# A nanobody at the strand edge of barstar

The starting design is a 113-residue nanobody (VHH), modelled with its CDR1 loop lying along a strand of its target, barstar (barnase inhibitor) from Kribbella.

Target sequence: MSFLNLPPDWSESPLSDTTLAADVVDLCVSAGDRRLGLFKAIFCDQEDRFRGGVDISLRDRHGQLHLTDCRTVLEPLVAALSDHPDLGVLLALGRPGPESWPAVDNQWAELSADICNEAGVRLLAFYVASADHIRRVEAPVNV

Starting nanobody: QVQLQESGGGLVQPGGSLRLSCAASGTIRLNVDMGWYRQAPGKERELVASITPFGRIKYAESVEGRFTISRDNVKNTLYLQMNSLKPEDTAMYYCRDELLGSWGQGTQVTVSS

The predicted pose of the binder on its target:
């Protein structure tokens, strides 16, 4: 695992900075997490500064990432955020497999955006962390 | 809603030690501000120790030097090591997710000769 040297005060900078966000995801989602599967929620304040995170292991899925797993994991988190309207979330899917896997990545990003929007939760971005790559997934434009 | 579960409480003599543990249910790993609180009979719940995601720690004056809060991110567990226990440490001890406000059910610590 490559260790990027984030500045010591990186948590004071906004995660809306896409370079910072990718580096934070790279730091927070280990090689083991990517190999075994992890869904990461990074909480941020109204200035998009880091406030903590929740990791939910997907190792029991043995690399089978069903869309129902996304809903099962994310709905309790957004429900917990309903009492905290000042918080937003940056999401990261740590997974095995290729750097780009549109059948999984795009579906998880789209469903995540839908769930967050329905709950009134501010979603900053959706990332995928694979073995050697951090990729931001663009949410589909609503039509 | 994240469920927190404390363990490690019990009956111990003055001067003894206990180690409390707190884990989230299931496959969840929390990296938020976390705290240990205690509530003695007839008293308000009070903060004992806290730890941030970056490892910054604070203690109540009454326990500083005797209690140690720590977090094991691999085991996904929050700890409170309690040494040199005194009768006034007798209380129900709770862990709390300070960001989302979730509480555990508590574990009883009783310090009695």
């Amino acid at each position: 695992m490559s260790f990027l040297n984030l500045p010591p005060d990186w948590s004071e900078s906004p995660l809306s900075d896409t370079t910072l966000a990718a580096d934070v995801v790279d730091l927070c989602v280990s090689a083991g997490d990517r190999r075994l599967g992890l869904f990461k929620a990074i909480f941020c304040d109204q200035e998009d500064r880091f406030r903590g995170g929740v990791d939910i292991s997907l190792r029991d899925r043995h690399g089978q990432l069903h869309l129902t797993d996304c809903r099962t994991v994310l709905e309790p988190l957004v429900a917990a955020l309903s009492d905290h309207p000042d918080l937003g979330v940056l999401l990261a899917l740590g997974r095995p497999g290729p750097e780009s896997w549109p059948a999984v990545d795009n579906q998880w990003a789209e469903l995540s955006a839908d769930i967050c929007n329905e709950a009134g939760v501010r979603l900053l971005a959706f990332y995928v962390a694979s073995a050697d790559h951090i990729r931001r997934v663009e949410a589909p434009v609503n039509v | 809603q994240v469920q927190l579960q404390e363990s490690g409480g019990g009956l111990v003599q003055p001067g003894g030690s206990l180690r409390l543990s707190c884990a989230a249910s299931g496959t969840i790993r929390l990296n938020v501000d976390m705290g240990w609180y205690r509530q003695a009979p007839g008293k308000e719940r009070e903060l004992v120790a806290s730890i941030t995601p970056f490892g910054r720690i604070k203690y109540a004056e009454s326990v500083e030097g005797r209690f140690t809060i720590s977090r094991d991110n691999v085991k996904n567990t929050l700890y409170l090591q309690m040494n040199s226990l005194k009768p006034e440490d007798t209380a129900m001890y709770y862990c709390r997710d300070e960001l989302l406000g979730s509480w555990g059910q508590g574990t009883q610590v009783t310090v009695s000769s």

All structures and effects on binding described here are computed predictions, not laboratory measurements. Numbering runs sequentially along each chain, without an antibody scheme.

In CDR1, Thr27, Arg29 and Asn31 form backbone-to-backbone hydrogen bonds with target Ser57, Asp55 and Gly53, respectively. Arg29 also makes salt bridges to target Asp33 and Asp55, while binder Val32 rests against target Phe43 and Gly52.

The other loops add mostly hydrophobic contacts. Pro53 and Phe54 of CDR2 meet target Phe50. In CDR3, Leu99 nestles against target Phe43, Arg51 and Leu87, and Leu100 contacts target His84. Each candidate is made from the best design so far, the working design, and compared with it.

## The CDR1 strand and the Phe43 patch

Candidate 1, p.Asn31Tyr, ranks higher than the start and becomes the working design. The backbone bond to target Gly53 persists, while the tyrosine adds packing against target Gly53 and Asp55 and a hydrogen bond to that aspartate. Glycine has no side chain, so a flat ring can lie close over it, which plausibly explains the gain.

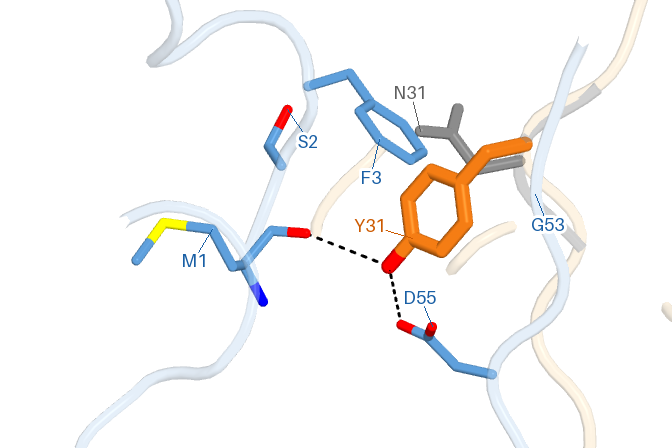
The p.Asn31Tyr site near target Gly53 and Asp55, with the old side chain gray, the new one orange and target residues blue. Here and below, any dashes link polar atoms that lie close in one sampled model; only those that persist from model to model count as bonds in the text.

Candidate 2 combines p.Val32Ser with p.Leu100Glu and ranks far lower. In the working design, Val32 lies against target Gly52 and Leu100 against target Phe43; the candidate has no reliable placement. Polar groups are costly to bury on such a surface, though either mutation could be responsible.

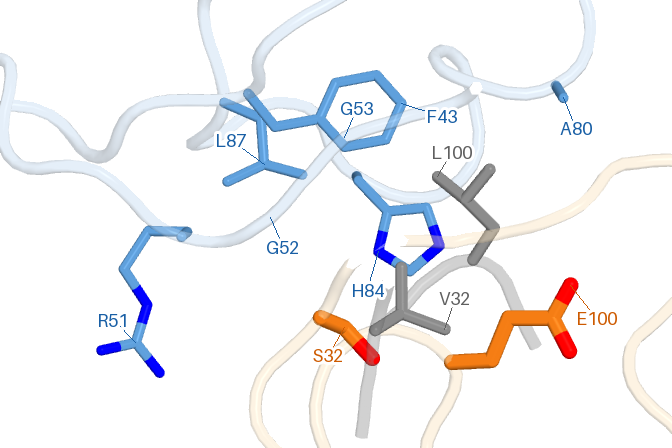
Mutations p.Val32Ser and p.Leu100Glu with target Phe43, Gly52 and His84.

With p.Arg29Lys, candidate 3 ranks about level and is not kept. Lysine retains the backbone bond to target Asp55 but loses arginine's packing there and its salt bridges to target Asp33 and Asp55. Those charge pairs seem to contribute little, perhaps because water competes well for surface charges.

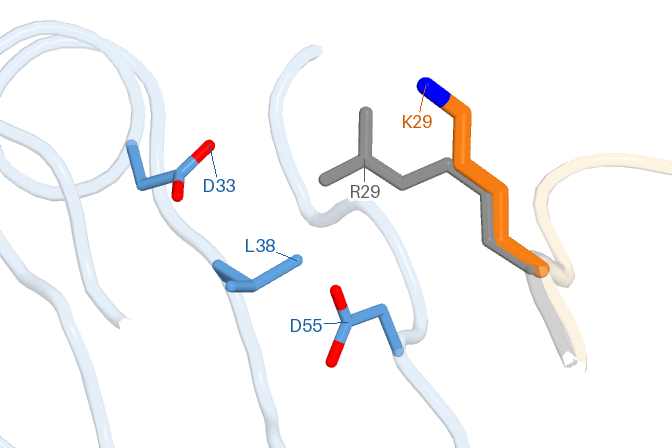
Mutation p.Arg29Lys beside target Asp33 and Asp55.

Pairing p.Tyr31Phe with p.Leu100Trp puts candidate 4 far lower. Phenylalanine lacks the hydroxyl that can bond to target Asp55, and tryptophan needs more room than the leucine beside target Phe43. The modelled complex is too uncertain to show whether either difference is the cause.

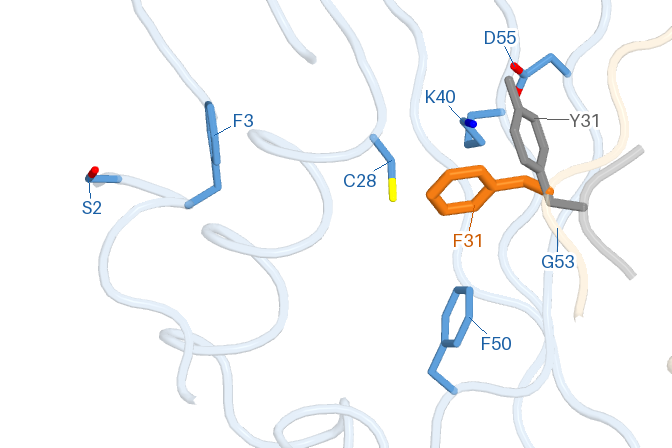
Mutation p.Tyr31Phe among target Phe3, Gly53 and Asp55.

Candidate 5 carries p.Thr27Pro and p.Leu99Ser, and it ranks far lower, with no dependable pose. Proline has no amide hydrogen and restricts the backbone, which could disturb pairing with target Ser57. Serine, meanwhile, offers little to replace leucine's contact with target Phe43, Arg51 and Leu87.

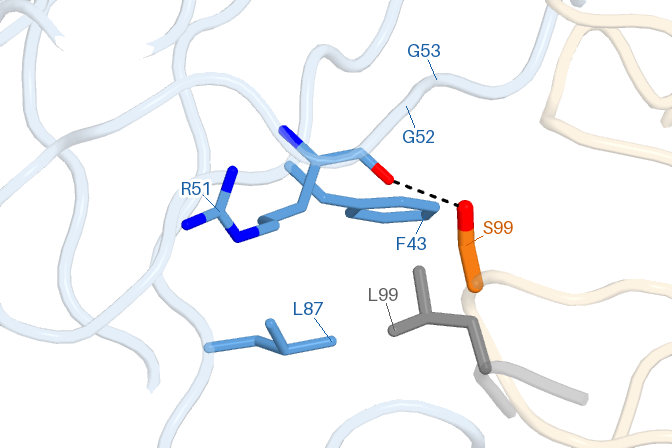
Mutation p.Leu99Ser with target Phe43, Arg51 and Leu87.

Together, p.Arg29Glu, p.Tyr31Ile and p.Leu99Asn leave candidate 6 ranking far lower. They put a negative charge where arginine meets target Asp33 and Asp55, remove the ring over target Gly53, and make a hydrophobic CDR3 residue polar. Any of these could hurt, and no trustworthy new contacts emerge. The working design still carries only p.Asn31Tyr.

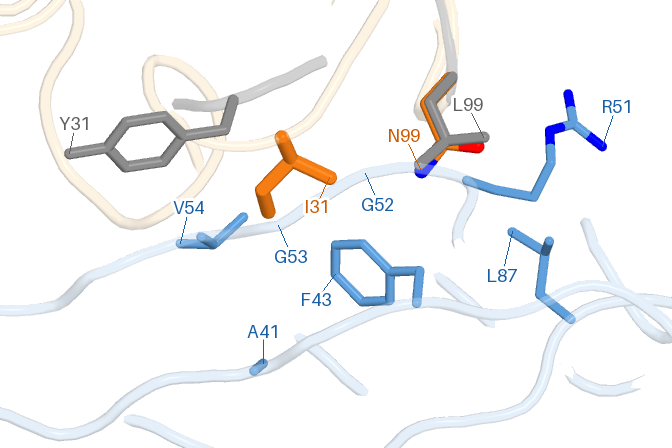
Mutations p.Tyr31Ile and p.Leu99Asn, overlaid on the earlier design's pose, near target Gly53, Phe43 and Leu87.

## CDR1 charges and the neighbouring loops

Candidate 7 introduces p.Thr27Lys and p.Pro53Leu and ranks higher, so both are carried forward. Lys27 keeps the backbone bond to target Ser57, leans against that residue and forms a salt bridge with target Asp60. Binder Pro53 has no consistent contact by this stage, whereas leucine reaches target Leu4 and Phe50. Both changes are chemically well matched to their surroundings, and this comparison cannot divide the credit.

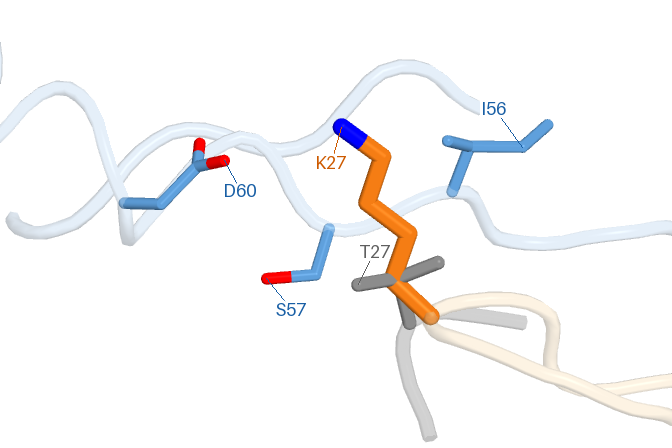
Mutation p.Thr27Lys beside target Ser57 and Asp60.

Candidate 8 repeats p.Arg29Lys in this new background, and the ranking is essentially unchanged. Arginine's salt bridges are already absent here, and either residue makes just the backbone bond to target Asp55. The working design keeps arginine.

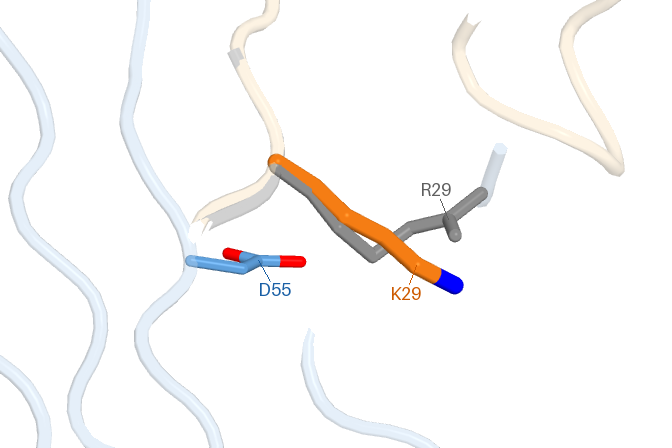
Mutation p.Arg29Lys opposite target Asp55.

In candidate 9, p.Arg29Lys comes with p.Gly101Glu, and the pair ranks about the same. The backbone bond to target Asp55 remains, and the glutamate touches target His84, where glycine has no lasting contact. An added contact need not improve a design, and neither mutation is adopted.

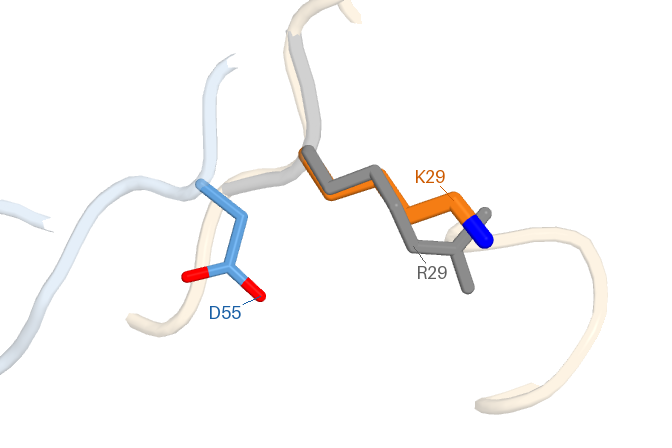
The p.Arg29Lys site of candidate 9 with target Asp55.

## Side chains facing target Phe43 and Phe50

Candidate 10, with p.Leu30Trp, p.Val32Ser and p.Leu99Tyr, ranks far lower. Binder Leu30 and Val32 only graze the target strand in the working design, while Leu99 sits against target Phe43, Arg51 and Leu87. The larger aromatics may crowd the interface, or serine may unsettle the loop, but without a credible pose these remain guesses.

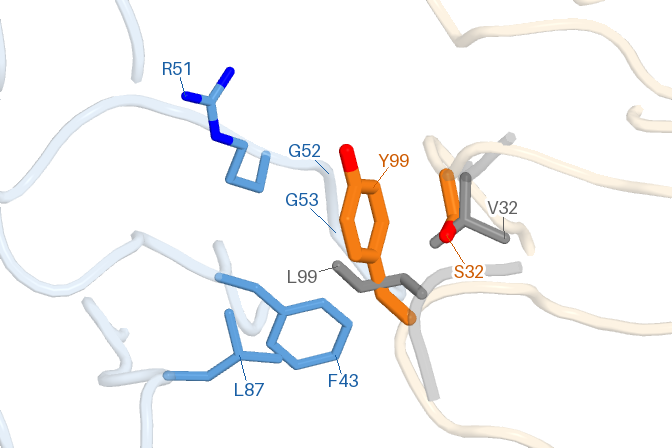
Mutations p.Leu99Tyr and p.Val32Ser with target Phe43, Gly52 and Leu87.

On its own, p.Leu99Val leaves candidate 11 roughly tied with the working design. The shorter side chain still reaches target Phe43 but gives up target Arg51 and Leu87. Binder Val32 now meets target Phe43, and binder Leu100 meets target Leu81, so hydrophobic neighbours may be compensating. Leucine stays.

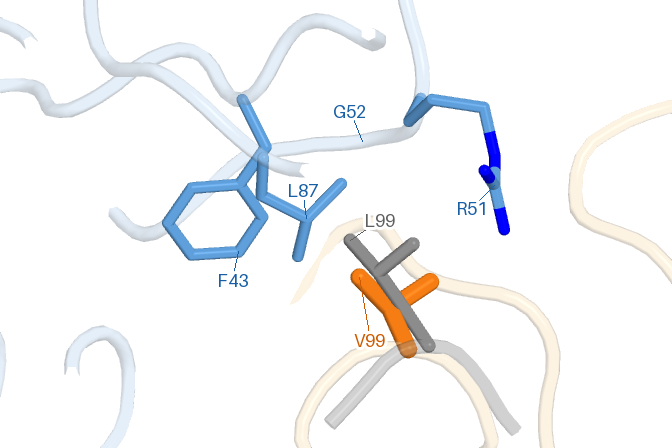
Mutation p.Leu99Val near target Phe43, Arg51 and Leu87.

Candidate 12 brings together p.Ile28Val, p.Arg29Lys and p.Phe54Asp; it ranks higher and becomes the working design. Valine, like isoleucine, only brushes target Val54, Asp55 and Ile56, and lysine keeps the backbone bond. The new aspartate has no stable partner, so phenylalanine's contacts with target Ser11 and Phe50 disappear. Elsewhere, binder Leu30 settles against target Val54.

These contacts do not readily explain the gain, although CDR1 may be seated better. Since p.Arg29Lys alone is neutral, at least one of the other mutations probably contributes.

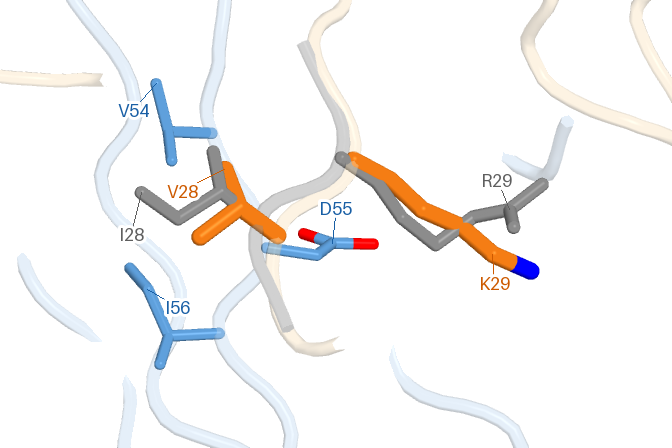
Mutations p.Arg29Lys and p.Ile28Val along target Val54, Asp55 and Ile56.

## Around target Gly53 and His84

The single mutation p.Tyr31Val sends candidate 13 far lower in the ranking. In the working design, tyrosine spans target Met1, Phe3, Gly53 and Asp55. Valine preserves only the backbone bond and packing at target Gly53, and binder Leu30 loses its hold on target Val54. Backbone pairing appears insufficient here: as with the comparison to asparagine, the ring's reach is the likely advantage.

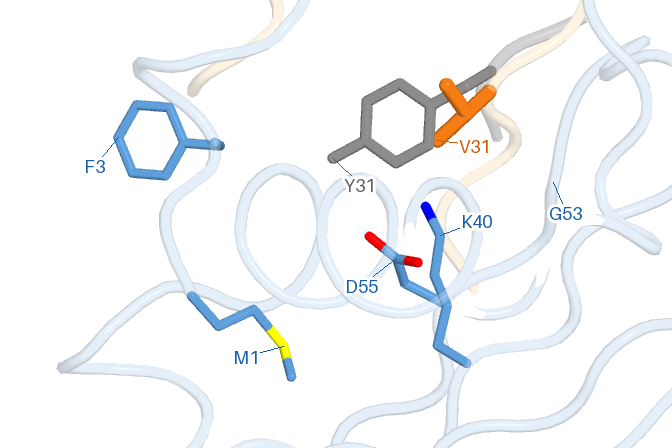
Mutation p.Tyr31Val among target Met1, Phe3, Gly53 and Asp55.

Candidate 14 alters CDR3 with p.Leu99Ile, p.Leu100Asn and p.Gly101Lys, and ranks far lower. Both original leucines lie against target Phe43, while the glycine skims target His84. The candidate cannot be placed with confidence. Losing a hydrophobic side chain at position 100 is a plausible cause, but altered branching at 99 or the added charge could also matter.

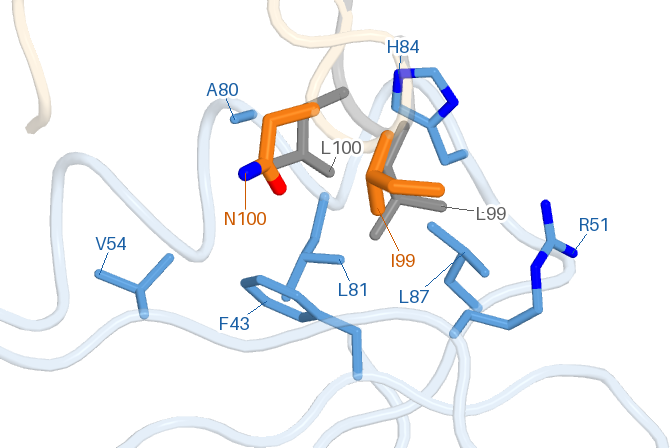
Mutations p.Leu99Ile and p.Leu100Asn, overlaid on the earlier design's pose, near target Phe43, His84 and Leu87.

## The Asp60 end of the site and the hydrophobic contacts

With p.Lys27Leu and p.Leu30Ala, candidate 15 ranks lower. Leu27 keeps the backbone bond and lies against target Ser57, Arg59 and Asp60, but cannot form a salt bridge. Ala30 makes only glancing contact where leucine rests on target Val54. The decline could stem from either site.

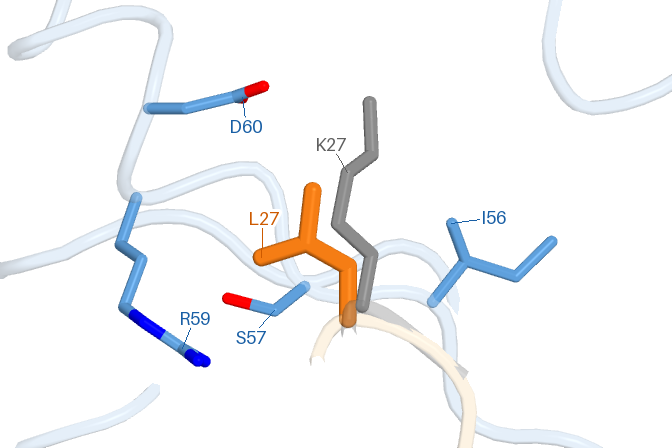
Mutation p.Lys27Leu beside target Ser57, Arg59 and Asp60.

Candidate 16 pairs p.Lys27Thr with p.Leu53Phe and also ranks lower. Threonine holds the backbone bond to target Ser57 but loses the salt bridge to target Asp60. Phenylalanine meets target Phe50 as leucine does, and binder Val32 gains contact with target Gly52. The lost charge pair is the most visible difference, which does not establish it as the cause.

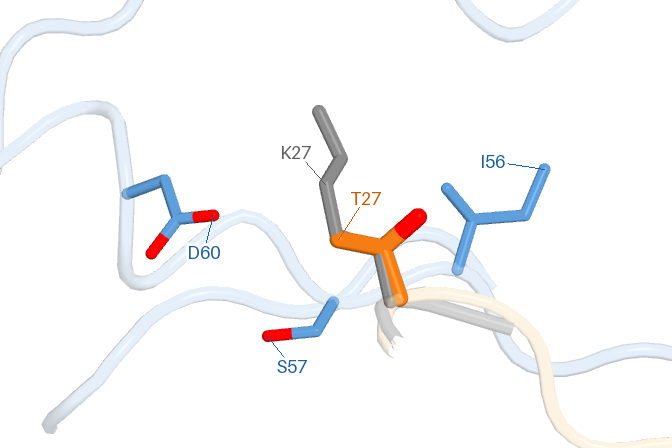
Mutation p.Lys27Thr near target Ser57 and Asp60.

Combining p.Lys29Gln and p.Leu100Phe gives candidate 17 a lower rank. Glutamine maintains the backbone bond to target Asp55. Phenylalanine spreads over target Phe43, Ala80, Leu81 and His84, but the backbone hydrogen bond to that histidine is lost, as is the packing of binder Leu30 against target Val54. The larger ring may shift the nanobody, although its effect is not isolated.

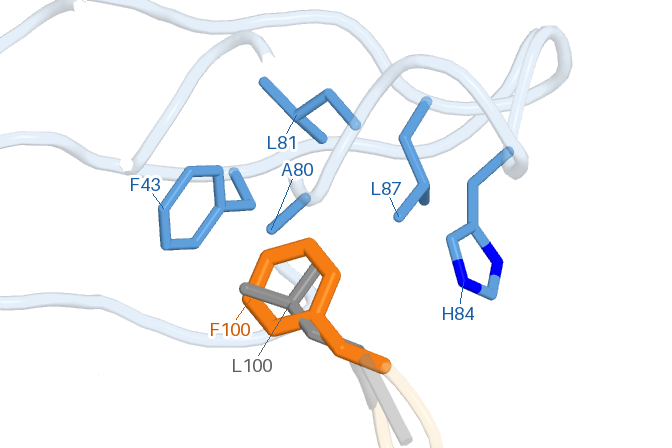
Mutation p.Leu100Phe among target Phe43, Ala80, Leu81 and His84.

Candidate 18 carries p.Lys27Thr alone and ranks on a par with the working design, which is retained. The salt bridge to target Asp60 goes, the backbone bond to target Ser57 stays, and binder Gln1 gains a backbone bond to target Pro76. The salt bridge thus looks dispensable. This points to p.Leu53Phe as the liability in candidate 16, and suggests less directly that p.Pro53Leu helps candidate 7.

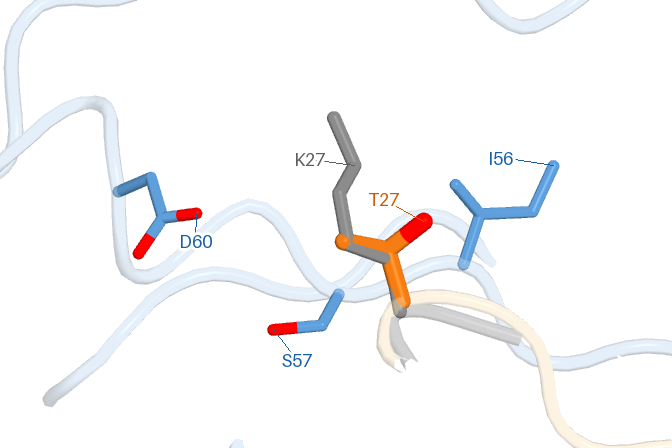
The p.Lys27Thr site of candidate 18 with target Ile56, Ser57 and Asp60.

## The whole interface

The best design overall is candidate 12, which ranks far higher than the start and has a confidently predicted interface. It carries p.Thr27Lys, p.Ile28Val, p.Arg29Lys, p.Asn31Tyr, p.Pro53Leu and p.Phe54Asp.

Final nanobody: QVQLQESGGGLVQPGGSLRLSCAASGKVKLYVDMGWYRQAPGKERELVASITLDGRIKYAESVEGRFTISRDNVKNTLYLQMNSLKPEDTAMYYCRDELLGSWGQGTQVTVSS

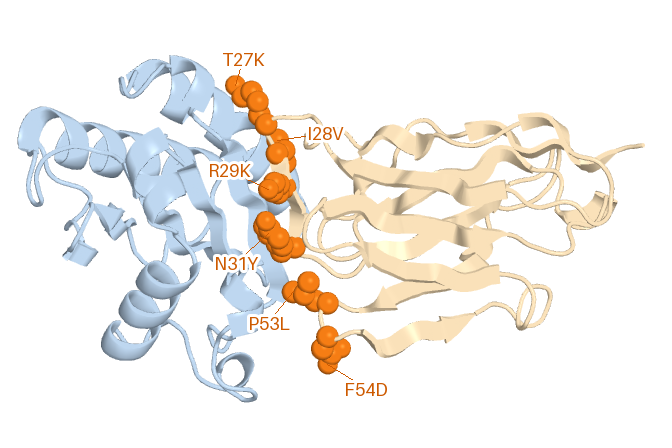
The final complex, with the target pale blue, the binder pale orange and side chains that differ from the start as orange spheres.

The predictions favor a binder whose backbone at positions 27, 29 and 31 pairs with target Ser57, Asp55 and Gly53. Salt bridges along this strand seem secondary, since lysine or threonine serves at 27 and arginine or lysine at 29. The clearest side-chain preference is for tyrosine at 31, covering target Gly53 and reaching target Met1, Phe3 and Asp55.

Around that strand, the models favor medium-sized aliphatic side chains: Leu53 against target Phe50, leucine or valine at 99 and leucine at 100 against target Phe43, and possibly Leu30 against target Val54. Binder position 54 does not need an aromatic ring.

For predicted binding, avoid valine at 31 and probably phenylalanine at 53. Polar or bulky aromatic replacements at 99 and 100 also warrant caution, as does serine at 32: every candidate carrying one ranks lower, though always alongside other mutations.